Scientist: The target is the C-terminal domain of chicken glutathione S-transferase, and the binder is a nanobody.

Target sequence: DLKERALIDMYVEGLADLYELIMMNVVQPADKKEEHLANALDKAANRYFPVFEKVLKDHGHDFLVGNKLSRADVHLLETILAVEESKPDALAKFPLLQSFKARTSNIPNIKKFLQPGSQRKPRL

Starting nanobody: QVQLQESGGGLVQAGGSLRLSCAASEHIFGTVFVGWFRQAPGKEREFVAAIFWRGDNTYYADSVKGRFTISRDNAKRTQYLQMSSLKPEDTAVYYCAALVPTDGLSTGRYEFYWGQGTQVTVSS

In silico complex, binder last:
Amino acid sequence: DLKERALIDMYVEGLADLYELIMMNVVQPADKKEEHLANALDKAANRYFPVFEKVLKDHGHDFLVGNKLSRADVHLLETILAVEESKPDALAKFPLLQSFKARTSNIPNIKKFLQPGSQRKPRL
Amino acid sequence: QVQLQESGGGLVQAGGSLRLSCAASEHIFGTVFVGWFRQAPGKEREFVAAIFWRGDNTYYADSVKGRFTISRDNAKRTQYLQMSSLKPEDTAVYYCAALVPTDGLSTGRYEFYWGQGTQVTVSS
């Protein structure tokens, strides 16, 4: 479905932006690491996570697009886990993302899709 | 062990150009990004440029934006830094770097593999 593919691509692009912002903390000078990380975590909590929480709420399904696992879900899981490495309570305000994380983390062989070189495309 | 080897450094007049290369002795599975840092005498090592392995997005320090371009050739396990409009303040030892997860997961802890450095000297 072209509409679903477009949504997947859009979500993946947005999630990649946040993930890369988080990862760029490692290149920050020591005196700017705290400020950079705070900015990235603020964007996660106030721009990104509310959007994906609403997506899950609006359709009521287990996955972001098409009521089936897609690479958008793998990217969201990756980004959630990267944020939680720095802020373990990051999902406190997002109950649907909490359920999403639990559900998606239990998918068989999910770790293989979380490797940095992977295409993030599950084979079901 | 994986080794990174820089080449292409040297002496160049202000306004000139130089291309640095960084070759890896073998593929580094799980690379998040590759990039360049530099260190001038008496200063801390600072970020210059990075290219993410997935998606090919590039990032630059403000001091080099518009003048430097990072690229990579995966078939040759080589990344490049094209430096143009060079200034005396660009004088430094340039280090090739790869950011790699310590446990093979994109959500884990990360560390840098470093090259030994190549000197770039920009004369007035």

What is the site like?

Colleague: It is mostly helical, with acidic side chains beside a hydrophobic patch. The nanobody starts with Phe33, Phe37, Phe47 and Phe52 against the patch formed by the target's Met23, Met24, Val26 and Val27. Numbering runs sequentially along each chain, without an antibody scheme. All structures and outcomes here are model predictions, not measurements.

Scientist: Take the nanobody's Gly30 to Lys, Leu105 to Phe and Phe112 to Leu. How does that mutant fare?

Colleague: Computed binding goes down sharply. In CDR3, Phe105 gains packing against target Glu78, Phe113 and Leu114, and Leu112 still meets target Val26. CDR1's Lys30 only grazes the surface. But the pose shifts, and CDR2 loses Arg54's salt bridge to target Glu78 and Tyr59's hydrogen bond to target Glu20, which may outweigh the gain.

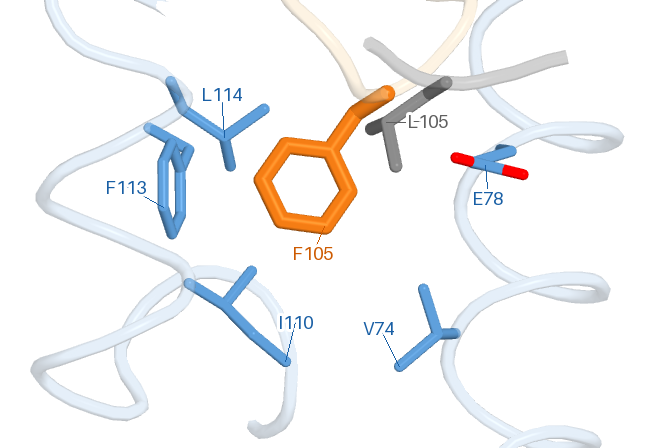
Leu105 to Phe near target Glu78, Phe113 and Leu114, with the old binder overlaid on the new pose; old side chains are gray, new ones orange and target residues blue. Throughout, dashed lines are the polar contacts of just the one model drawn; the description keeps to bonds found in a majority of the models.

Scientist: What about Pro101 to Ala, Thr107 to Ser and Phe112 to Asp, all in CDR3?

Colleague: That is predicted to be severely damaging. No reliable pose emerges, so the new contacts are unknown. Pro101 and Thr107 offer little contact in the parent, whereas Phe112 rests on target Val26. A carboxylate plausibly suits that hydrophobic spot poorly, though the substitution isn't isolated.

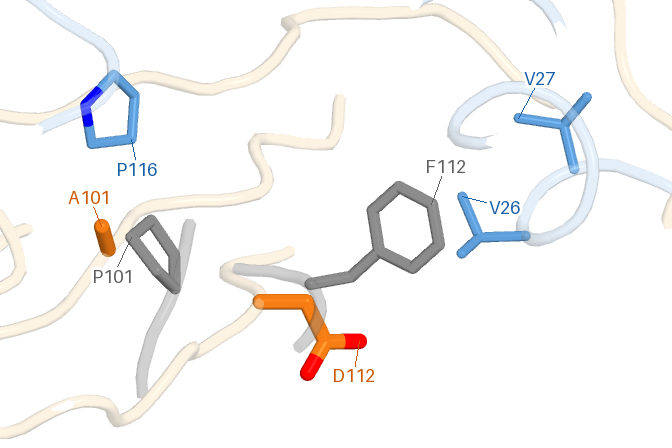
Phe112 to Asp and Pro101 to Ala, overlaid on the parent's pose, with target Val26, Val27 and Pro116.

Scientist: And Val32 to Ile, Ser106 to Asp and Phe112 to Tyr?

Colleague: It ranks about level with the parent, which stays. Ser106's hydrogen bond to the target's Leu114 backbone gives way to Asp106 pairing with target Arg71 and His75. As the pose shifts, Ile32 moves from target Met23 to Tyr19 and Glu20, and Tyr112 from target Val26 to Met23 and Leu124. Gains and losses seem to cancel.

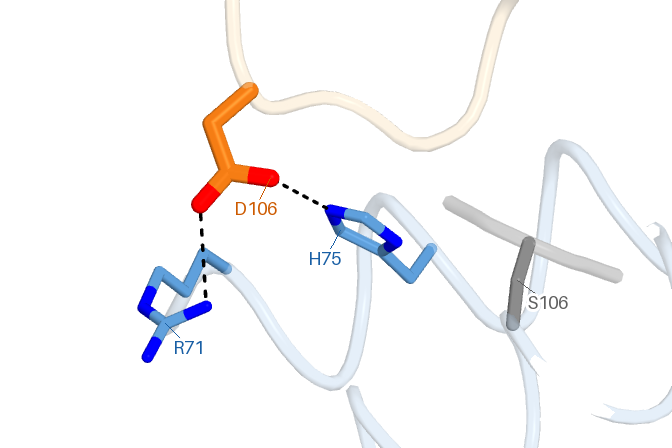
Ser106 to Asp with target Arg71 and His75, the old binder overlaid on the new pose.

Scientist: What does Phe29 to Pro do in CDR1?

Colleague: It is expected to enhance affinity, and Pro29 is carried forward. Phe29 lies against target Gln115, while proline makes no lasting contact, so contacts don't explain the gain. Proline's restricted backbone might steady the loop.

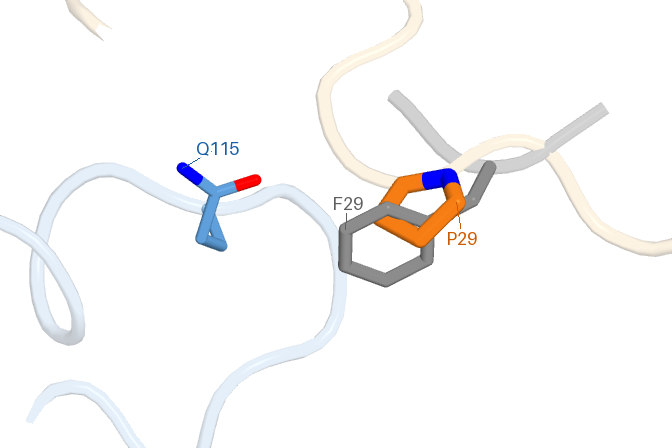
Phe29 to Pro beside target Gln115.

Scientist: How about Pro29 to Asn, Gly104 to Asn and Tyr110 to Arg?

Colleague: The mutant ranks far lower and adopts a different pose. Neither asparagine holds a contact. CDR3's Tyr110 hydrogen-bonds to target Tyr19 and covers Met23, while Arg110 lies against target Tyr19 and Glu78. Losing the ring over methionine could matter, as could losing the proline.

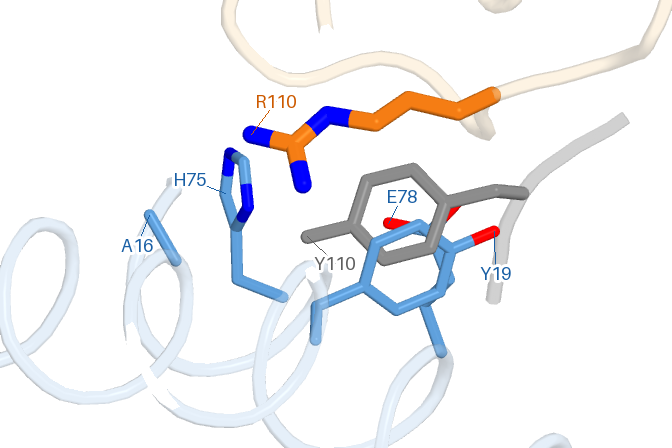
Tyr110 to Arg with target Ala16, Tyr19, His75 and Glu78, the old binder overlaid on the new pose.

Scientist: And Gly30 to Asn alone?

Colleague: It is predicted to be tolerated, with no real gain, so Gly30 stays. Glycine brushes target Pro116 and asparagine packs against it, but that peripheral contact apparently adds little.

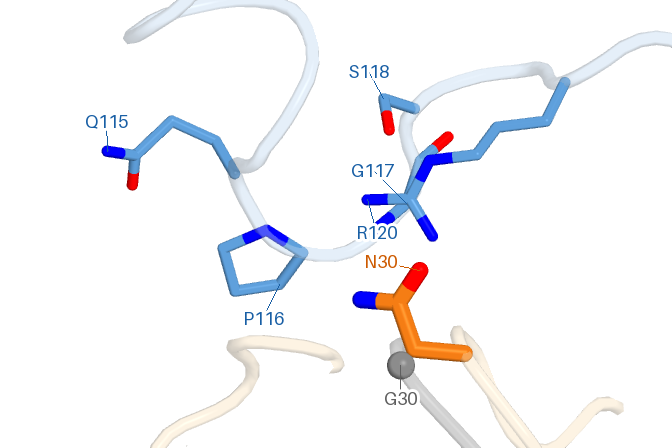
Gly30 to Asn beside the target stretch from Gln115 to Arg120.

Scientist: What happens with Trp53 to Glu and Gly55 to Arg in CDR2?

Colleague: Computed binding goes up, and both enter the parent. Trp53 only skims target Pro116, whereas Glu53 makes a backbone hydrogen bond with target Arg120. Gly55 has no steady partner, but Arg55 forms salt bridges with target Glu13, Asp17 and Glu20. A positive charge suits that acidic helix face, though the substitutions arrive together and the pose shifts too.

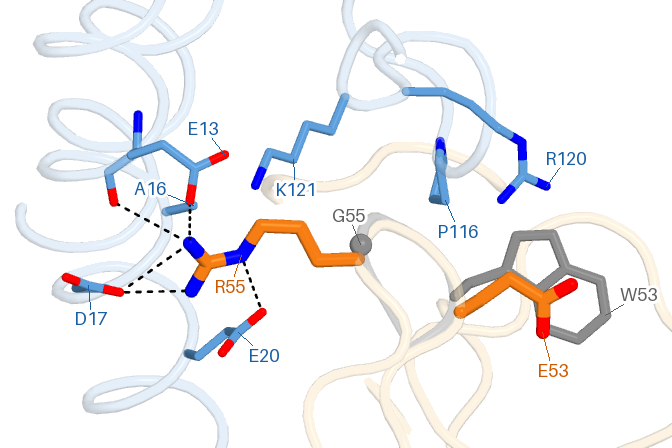
Gly55 to Arg and Trp53 to Glu, with target Glu13, Asp17, Glu20 and Arg120.

Scientist: Suppose we take Val32 to Ile, Gly108 to Asn and Phe112 to Tyr.

Colleague: That is expected to reduce affinity. Ile32 keeps target Met23 and CDR3's Asn108 gains packing on target Glu85, but Tyr112 has only a glancing hold on target Val26. The pose shifts, and Ser106 loses its hydrogen bonds to target Leu114. Ile32 and Tyr112 also appear in the earlier neutral mutant, so their effect may depend on context.

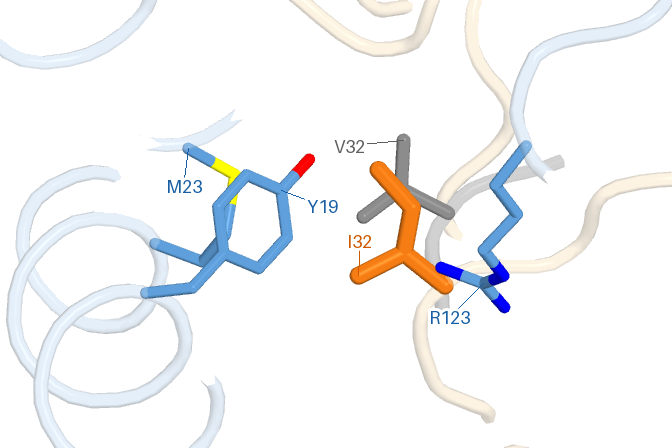
Val32 to Ile with target Tyr19, Met23 and Arg123.

Scientist: What about Leu105 to His?

Colleague: Computed binding is essentially unchanged, and the parent stands. Leucine sits loosely near target Lys111 and Leu114, while histidine hydrogen-bonds to that lysine's backbone. Neighbouring Ser106 and Thr107 lose contacts with target Tyr19 and Glu78 respectively, perhaps offsetting the new bond.

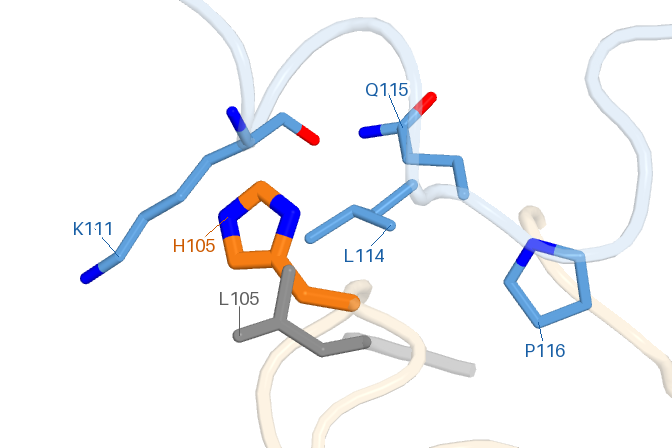
Leu105 to His with target Lys111, Leu114, Gln115 and Pro116.

Scientist: And Leu105 to Gly, Ser106 to Thr and Thr107 to Ser together?

Colleague: This mutant ranks higher and becomes the parent. Gly105 makes only light contact. Position 106 trades hydrogen bonds with target Tyr19, Glu78 and Leu114 for packing on target Lys111, and position 107 lets go of target Glu78 and Leu81. Those losses don't explain a gain. Glycine may let the loop resettle: in the shifted pose, the nanobody's Arg109 reaches target Glu85 and its Val32 reaches target Tyr19.

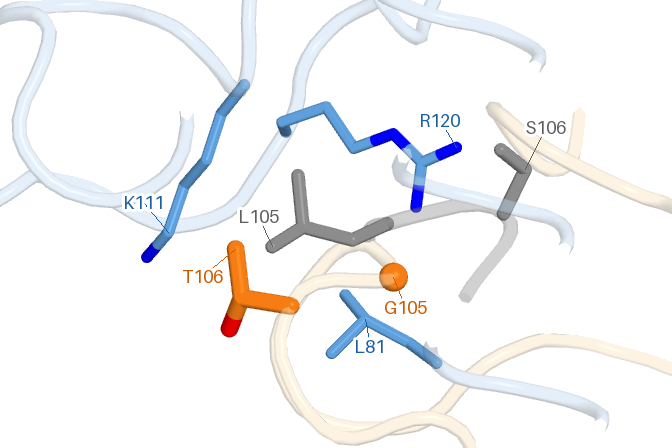
Ser106 to Thr and Leu105 to Gly with target Leu81, Lys111 and Arg120, the old binder overlaid on the new pose.

Scientist: How do Thr102 to Ala, Asp103 to Tyr and Gly108 to Val fare?

Colleague: They are predicted to be advantageous, and all are kept. Position 102 stays marginal, but where Asp103 hardly meets the target, Tyr103 lies against its Leu81, Phe113 and Leu114. Val108 turns glycine's faint touch into packing on target Leu81 and Glu85. Covering this hydrophobic surface probably helps. The pose also shifts, pairing Gly105's backbone with that of target Leu114, although Tyr110 loses its hydrogen bond to target Tyr19.

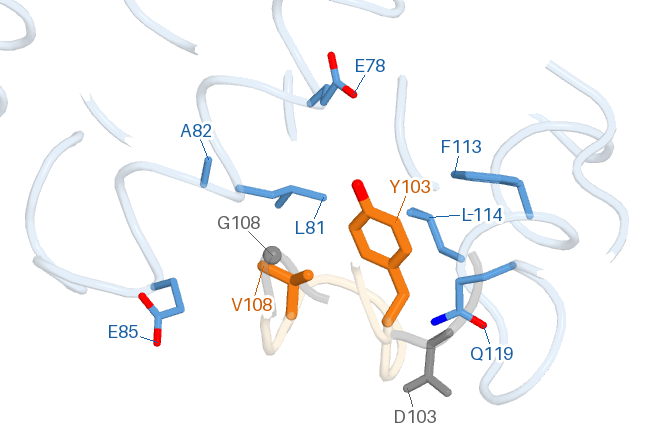
Asp103 to Tyr and Gly108 to Val with target Leu81, Glu85, Phe113 and Leu114.

Scientist: What of Phe52 to Tyr, Leu99 to Phe and Val108 to His?

Colleague: Computed binding goes down. Tyr52 keeps target Glu20 and Met24 but loses Met23. CDR3's Phe99 still meets target Val26, and His108 keeps target Leu81 while making a backbone hydrogen bond with Glu85. Elsewhere, framework Phe47 leaves target Met24 and Arg54 loses its hydrogen bond to target His75. A looser fit around the methionines may contribute.

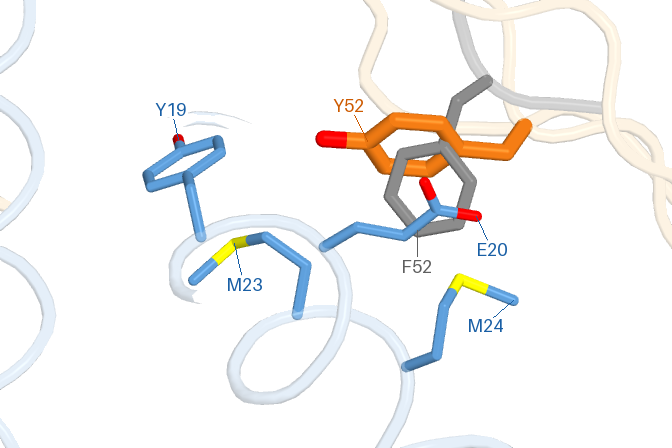
Phe52 to Tyr with target Tyr19, Glu20, Met23 and Met24.

Scientist: And Leu99 to Ile, Tyr103 to Phe and Gly105 to Lys?

Colleague: These are expected to reduce affinity greatly. Phe103 retains the tyrosine's hydrophobic partners, but Ile99 loses target Val26, and Lys105 loses the backbone bond to target Leu114. The pose shifts, pulling Phe47 and Phe52 off target Met24 and Met23 respectively. The contacts point toward positions 99 and 105, without separating them.

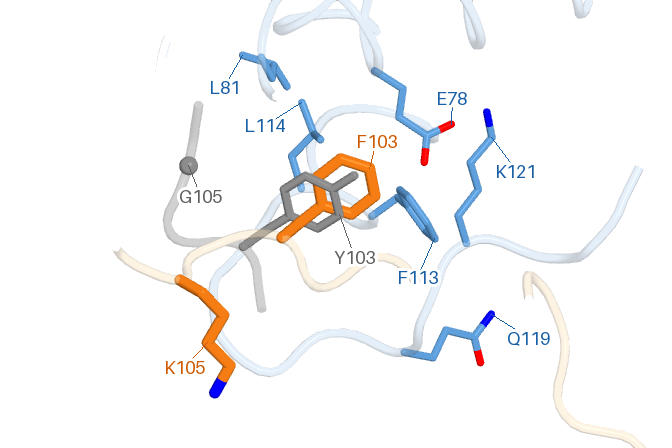
Tyr103 to Phe and Gly105 to Lys with target Glu78, Leu81, Phe113 and Leu114.

Scientist: How about Arg54 to Asn, Ala102 to Tyr and Thr106 to Tyr?

Colleague: The set is predicted to be tolerated but no better, so it isn't kept. Asn54 gives up arginine's bonds to target His75 and Glu78. Tyr102 newly reaches target Pro122, and Tyr106 extends from target Lys101 to Ser105 and Asn106. These may compensate, or Arg54 may matter less than its contacts suggest.

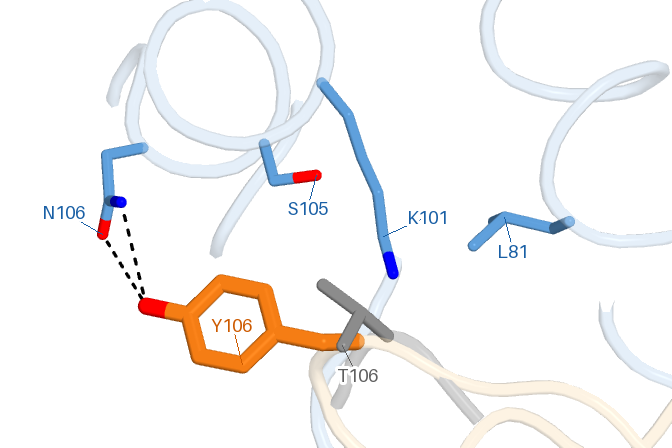
Thr106 to Tyr with target Leu81, Lys101, Ser105 and Asn106.

Scientist: And Phe52 to Tyr, Gly104 to Phe and Thr106 to Leu?

Colleague: It ranks far lower, in a different pose. Tyr52 keeps phenylalanine's partners and adds target Val27. Phe104 packs against target Phe113 and Gln119 where glycine barely reaches the surface, and Leu106 leaves target Lys101 for Leu69, Asn109 and Ile110. Local contacts don't explain the drop, but bulk at 104 might reshape the loop.

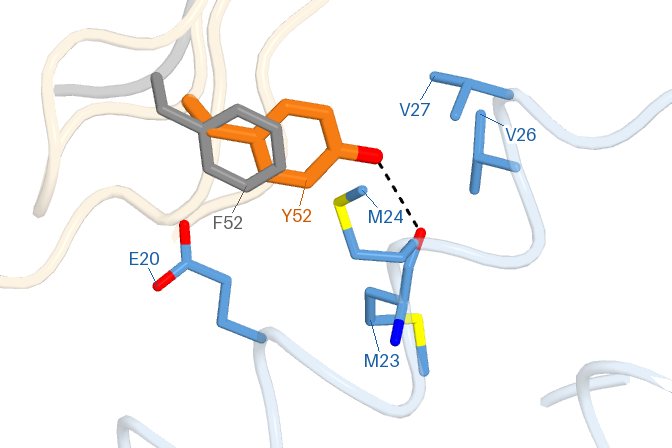
Phe52 to Tyr with target Glu20, Met23, Met24, Val26 and Val27, the old binder overlaid on the new pose.

Scientist: Which design ranks highest overall?

Colleague: The one carrying Pro29, Glu53, Arg55, Ala102, Tyr103, Gly105, Thr106, Ser107 and Val108. It ranks far above the start, with a confidently predicted interface.

Final nanobody: QVQLQESGGGLVQAGGSLRLSCAASEHIPGTVFVGWFRQAPGKEREFVAAIFERRDNTYYADSVKGRFTISRDNAKRTQYLQMSSLKPEDTAVYYCAALVPAYGGTSVRYEFYWGQGTQVTVSS

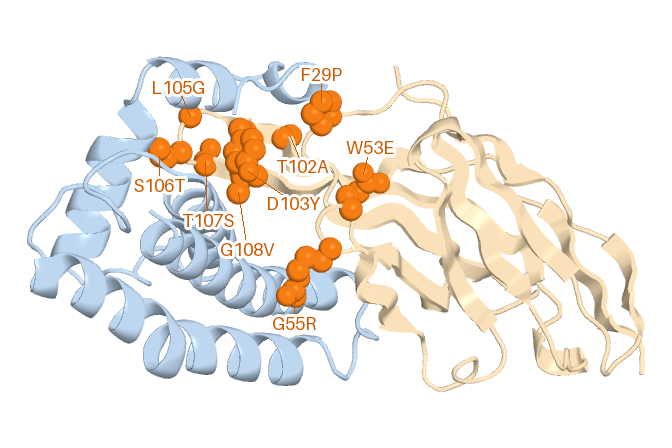
The final complex, with the target pale blue, the binder pale orange and side chains differing from the start as orange spheres.

Scientist: So what does this target want from a binder?

Colleague: The predictions favor hydrophobic cover for its patch from Met23 to Val27, supplied by the nanobody's Val32, Phe33, Phe37, Phe47, Phe52, Leu99, Tyr110 and Phe112. They favor arginine at 55 facing target Glu13, Asp17 and Glu20, with the nanobody's Asn57 and Tyr59 hydrogen-bonding to that last glutamate. In CDR3, they favor an aromatic at 103 and a compact hydrophobic residue at 108 around target Leu81, plus glycine at 105 beside target Leu114. Proline at 29 is the only gain isolated by a single substitution.

They disfavor mutants that put charge at 110 or 112, add a hydroxyl to Phe52, or replace Gly104 or Gly105, though each of those verdicts comes from combined substitutions. New contacts also bring no predicted benefit in several mutants that lose established ones.